# Mutating a nanobody against a Peptidase A2 domain-containing protein

The target, a Peptidase A2 domain-containing protein from the Microgenomates group: MSLTSSRFPYIQVILRVLNNIFKVEALIDTGFDGDVTVPPEMILNGKSPRGYLPWTLASGTKVNAPYFLGKIKIGKFKPFNVLITALGDEPLVGRGVTDKFKVIFDHGRKVVIEL

The starting nanobody, numbered sequentially along its chain: QVQLQESGGGLVQAGGSLRLSCAASGSVSSILVMGWYRQAPGKQRELLASITNEGSTVYADSVKDRFTISRDNAKNTVYLQINSLKPEDTAVYYCNSVTRDSSGGIYEYWGQGTQVTVSS

Nothing was measured in a lab; all structures and effects on binding are a model's predictions.

1. V33I/G105S was predicted to stabilize the complex and became the working design. In CDR1, Val33 had rested against target Leu53, and the longer isoleucine also reached Tyr67, plausibly filling more of that hydrophobic patch. In CDR3, Ser105 only skimmed the target, but neighboring Ile106 gained a backbone-to-backbone hydrogen bond with target Asn81. Either mutation could have supplied the benefit.

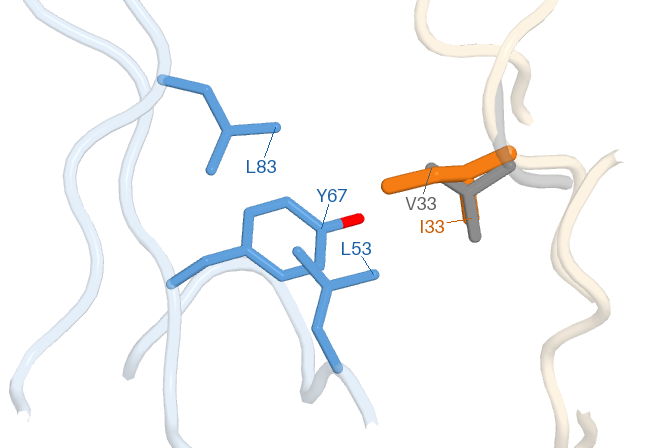
V33I near target Leu53, Tyr67 and Leu83, with the old side chain gray, the new one orange and target residues blue. Dashes in these pictures mark polar contacts in a single prediction; only those that persist from model to model count as bonds in the text.

2. G104P/I106L was predicted to diminish binding sharply, and the model could not place the nanobody reliably. In CDR3, Gly104 had grazed target Asn81 and Lys100, while Ile106 had hydrogen-bonded to Asn81 and nestled against it, Val82 and Leu83. Proline restricts the backbone and leucine branches differently, so either might have disturbed this loop.

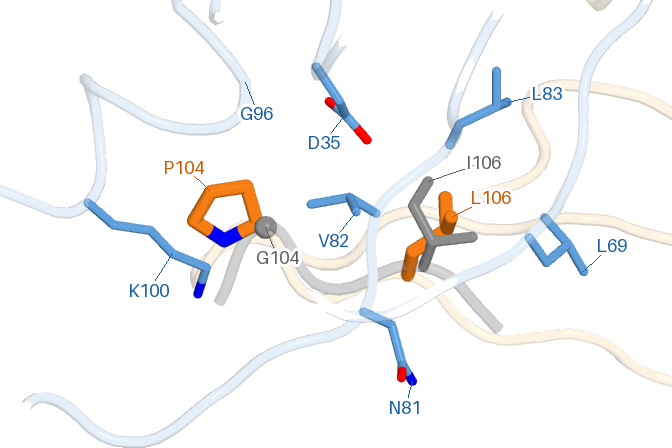
I106L/G104P with target Asn81, Val82, Leu83 and Lys100.

3. With V98I/E108D, both in CDR3, predicted affinity decreased steeply. Ile98 made firmer contact with target Leu69 than valine had. Asp108 kept glutamate's salt bridge to target Arg50 but no longer lay against that residue, and neither did the binder's framework Tyr37. Preserving the charge may be insufficient when the side chain is shorter.

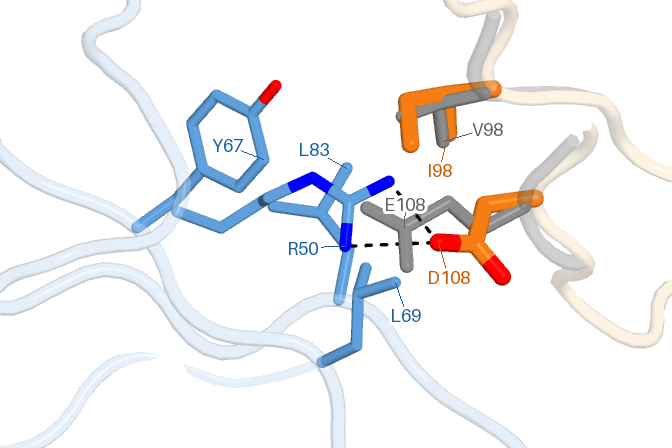
E108D/V98I with target Arg50, Tyr67, Leu69 and Leu83.

4. S56E/V98I/E108D was also expected to hurt considerably. In CDR2, Glu56 leaned on target Pro54 just as serine had. Ile98 and Asp108 behaved as before, and binder Ile106 lost touch with target Leu83. The pair shared with trial 3 was the likelier culprit, and adding Glu56 did not rescue it.

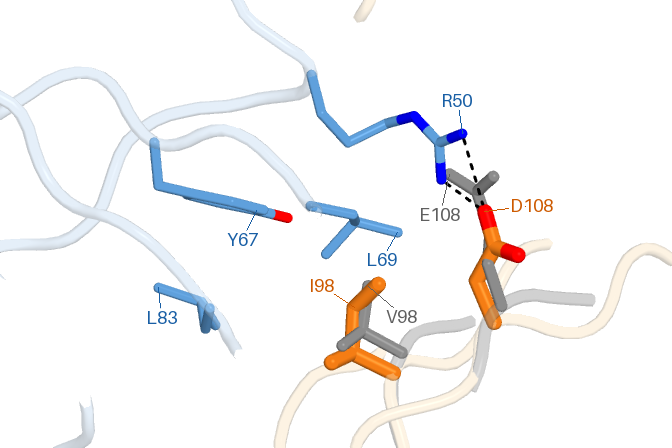
E108D/V98I beside target Arg50, Tyr67, Leu69 and Leu83.

5. The modelled interface deteriorated badly with I33V/S56M/S105I, leaving no dependable binding pose. Restoring Val33 removed the extra carbon that had accompanied the contact with target Tyr67. The other mutations put greasy side chains in place of small polar serines, beside target Pro54 and near Asn81. Their individual effects could not be separated.

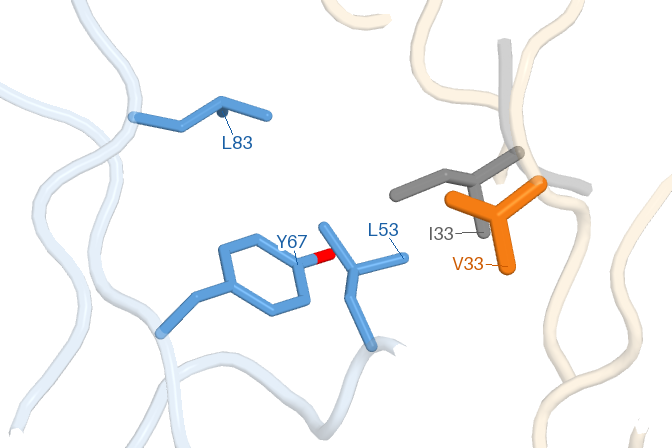
I33V with target Leu53, Tyr67 and Leu83.

6. V58A/S103G/E108Q was predicted to destabilize the complex severely, and its geometry was uncertain. Val58 in CDR2 had touched target Tyr52 and Asn64, Ser103 in CDR3 had made a backbone hydrogen bond to target Lys100, and Glu108 had paired with target Arg50. Less hydrophobic surface, a looser loop and a missing charge could each have contributed.

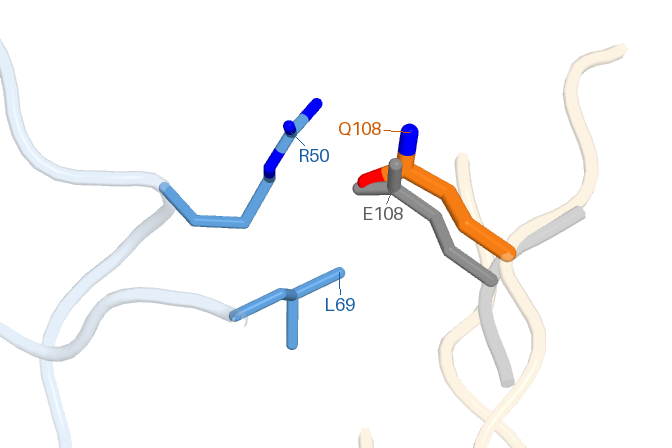
E108Q with target Arg50 and Leu69.

7. Predicted affinity decreased greatly with T52N/S56R, both in CDR2. Asn52, like the threonine before it, made only glancing contact. Arg56 gave up serine's place against target Pro54 and merely brushed Asn64, suggesting that a long, positive side chain fitted poorly there. Farther away, binder Ile106 lost its backbone-to-backbone bond with target Asn81.

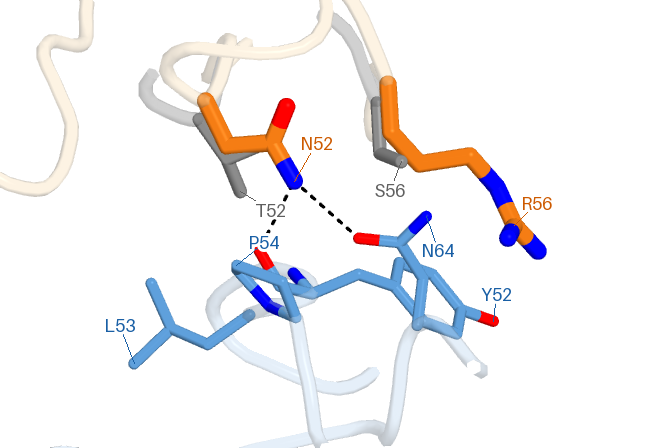
S56R/T52N with target Tyr52, Leu53, Pro54 and Asn64, the old binder laid onto the new pose.

8. I106S/E108R was expected to hurt a great deal, and the model settled on no trustworthy arrangement. Serine lacked the hydrophobic bulk that Ile106 had laid against target Val82 and Leu83. Arginine replaced the acidic partner of target Arg50 with a like charge, probably turning attraction into repulsion.

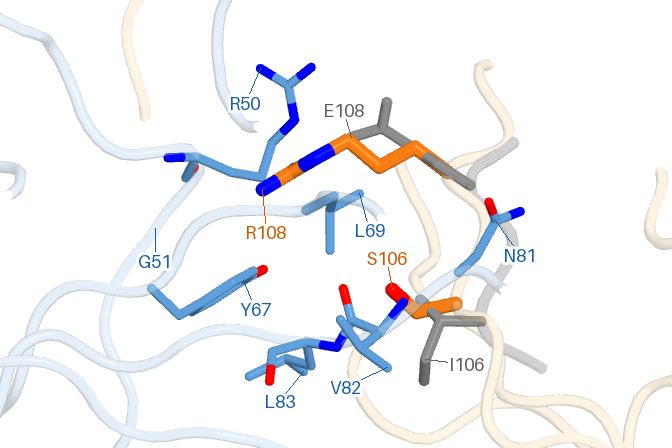
I106S/E108R with target Arg50, Leu69, Asn81, Val82 and Leu83, the variant laid onto the earlier design's pose.

9. I106L/E108Q was predicted to diminish binding strongly. Leu106 still touched target Asn81, Val82 and Leu83, but lost the backbone-to-backbone bond with Asn81. Gln108 still lay against target Arg50 and Leu69, with a neutral hydrogen bond replacing the salt bridge. The large penalty for such conservative swaps suggested that exact shape, charge or both mattered here.

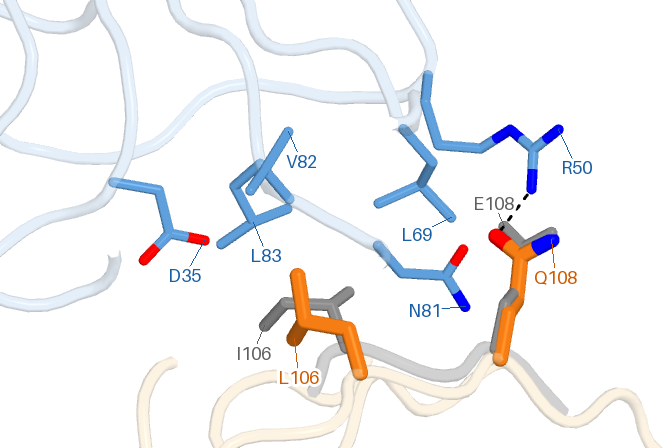
I106L/E108Q with target Arg50, Leu69, Asn81, Val82 and Leu83.

10. With L32R/S105L/E108Q, the modelled interface deteriorated drastically, and no pose was convincing. Leu32 in CDR1 had made no steady target contact, and Ser105 only faint ones. Removing the charge that paired with target Arg50 was the clearest chemical loss, although the bulkier residue at position 105 may also have mattered.

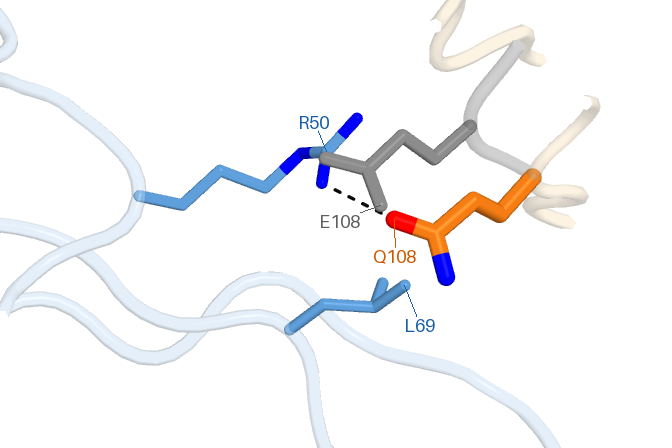
E108Q beside target Arg50 and Leu69.

11. S50D/V58L/E108M was predicted to destabilize the complex greatly, again without a reliable placement. In CDR2, aspartate introduced a charge where Ser50 had grazed target Tyr52, and leucine enlarged the side chain that had met Tyr52 and Asn64. Methionine could in principle mimic the carbon stem of Glu108, but not its salt bridge to target Arg50.

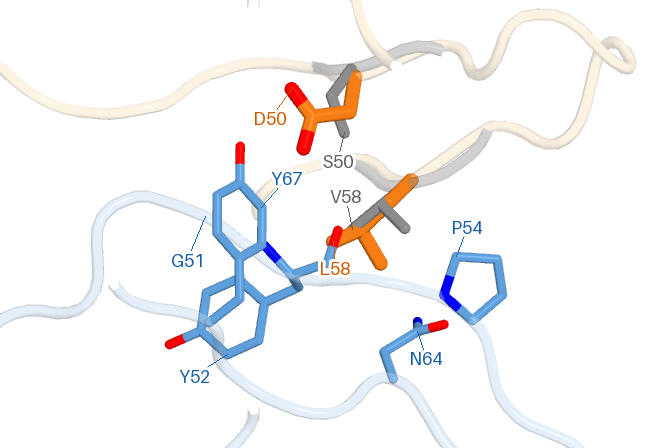
V58L/S50D with target Gly51, Tyr52, Pro54 and Asn64, the variant laid onto the earlier design's pose.

12. G104S/S105T was expected to hurt, though less than the preceding setbacks. Both CDR3 positions lost their light contact with target Asn81 while staying near Lys100, and binder Ile106 lost its backbone-to-backbone bond with Asn81. Even small additions may have shifted the loop away from that target strand.

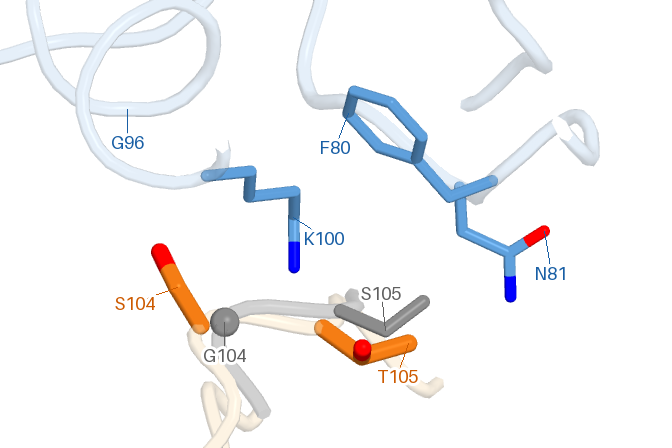
S105T/G104S with target Phe80, Asn81, Gly96 and Lys100.

13. Predicted affinity decreased markedly with L32R/E54P/S105Q. Binder positions 32 and 54 had no steady target contact before or after. Gln105 gained a hydrogen bond to the backbone of target Asn81, and binder Thr52 settled against target Pro54. However, Ile106 lost its backbone-to-backbone bond with Asn81 and its contact with target Val82, while Glu108 no longer lay against target Arg50. Those losses apparently outweighed the gains.

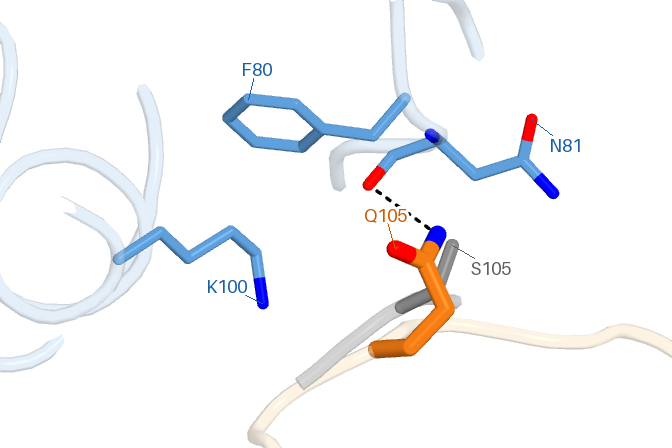
S105Q with target Phe80, Asn81 and Lys100.

14. V28T/S56E/Y107Q was predicted to boost binding and became the new working design. Position 28 in CDR1 stayed clear of the target, Glu56 took over serine's contact with target Pro54, and Gln107 in CDR3 skimmed target Asn81 as tyrosine had. These unchanged contacts did not explain the gain, and no single mutation could be credited. Still, the result showed that Glu56, also present in trial 4, could be accommodated.

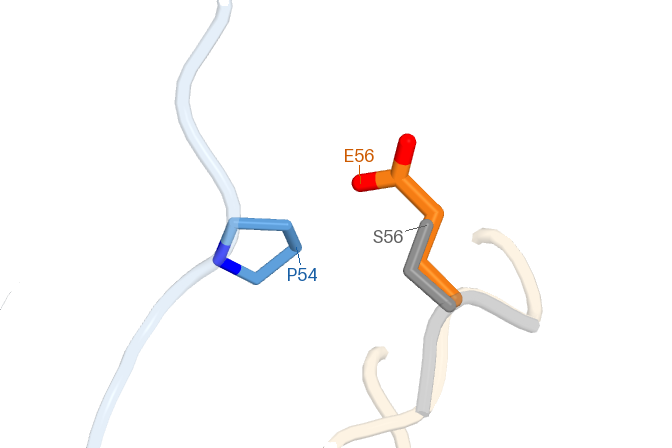
S56E with target Pro54.

15. I33F/R100N was predicted to diminish binding substantially. Phe33 kept the contacts with target Leu53 and Tyr67 and added Leu83, while binder Tyr37 and Ser50 gained hydrogen bonds. But Asn100 in CDR3 lost arginine's salt bridge to target Asp35. Binder Ser103 also lost its bond to target Lys100, and framework Trp110 left target Arg50. The missing charge, or a shift forced by the ring, may have cost more than the new contacts offered.

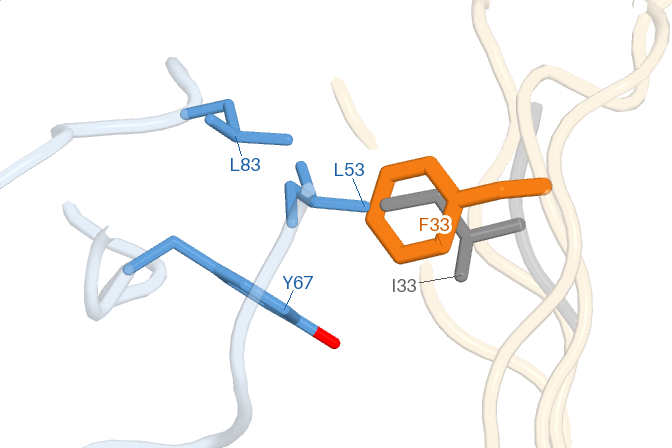
I33F with target Leu53, Tyr67 and Leu83.

16. The modelled interface deteriorated heavily with G104A/S105R, and the nanobody's position became uncertain. In the working design, Ser105 by now hydrogen-bonded to the backbone of target Asn81. Arginine brought bulk and positive charge near target Lys100, while alanine reduced the backbone freedom of Gly104. Either could have unsettled the loop.

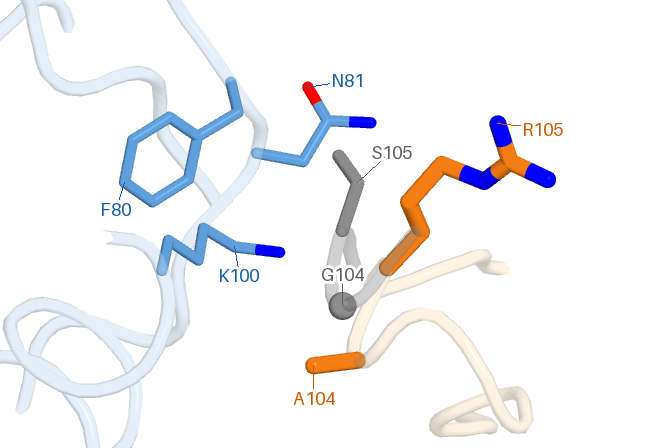
S105R/G104A with target Phe80, Asn81 and Lys100.

17. E56M/V58A was expected to hurt substantially. Met56 kept glutamate's contact with target Pro54, but Ala58 only grazed target Tyr52 and Asn64, where valine had fitted snugly. The smaller side chain probably left that patch underfilled, though the change at position 56 may have shared the blame.

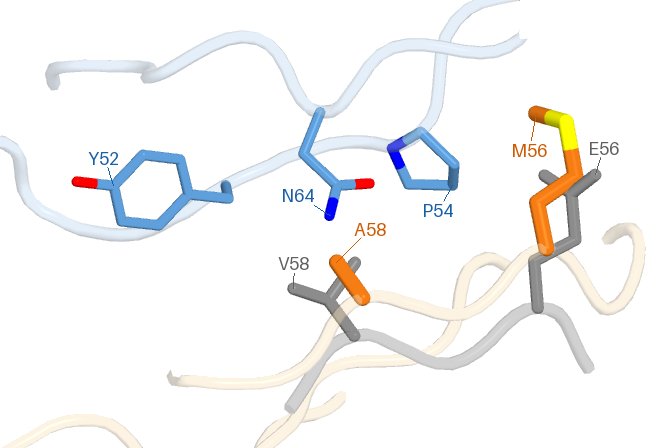
V58A/E56M with target Tyr52, Pro54 and Asn64.

The best design came from trial 14 and carried V28T/V33I/S56E/G105S/Y107Q. Its predicted binding was far better than the starting nanobody's, and its interface was modelled with confidence.

Its sequence: QVQLQESGGGLVQAGGSLRLSCAASGSTSSILIMGWYRQAPGKQRELLASITNEGETVYADSVKDRFTISRDNAKNTVYLQINSLKPEDTAVYYCNSVTRDSSGSIQEYWGQGTQVTVSS

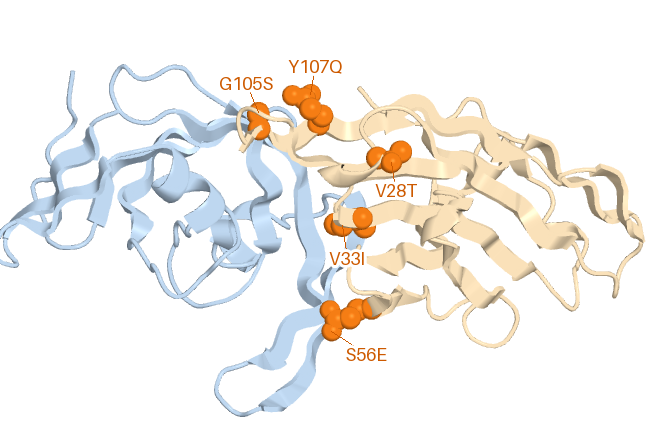
The whole final complex, with the target pale blue, the binder pale orange and side chains that differ from the start as orange spheres.

For this target, the predictions favor a binder that surrounds target Arg50 with Glu108, Tyr37 and Trp110, and pairs its own Arg100 with target Asp35. Every variant that shortened, neutralized or reversed Glu108 was predicted to bind far worse, although each also carried other mutations.

They also favor medium-sized hydrophobic side chains along the target's strands: Ile33 against Leu53 and Tyr67, Leu47 against Tyr52, Val58 against Tyr52 and Asn64, and Ile106 against Val82 and Leu83. Binder position 56 sat against target Pro54, with serine or glutamate in the favored designs.

In CDR3, the preferred arrangement was flexible Gly104 and small, polar Ser105, with Ser105 and Ile106 hydrogen-bonding to target Asn81 and the Ser103 backbone to target Lys100. The predictions argue against adding bulk or rigidity at binder positions 104 and 105, resizing Val58, or trading the salt bridges and backbone bonds for extra contacts elsewhere.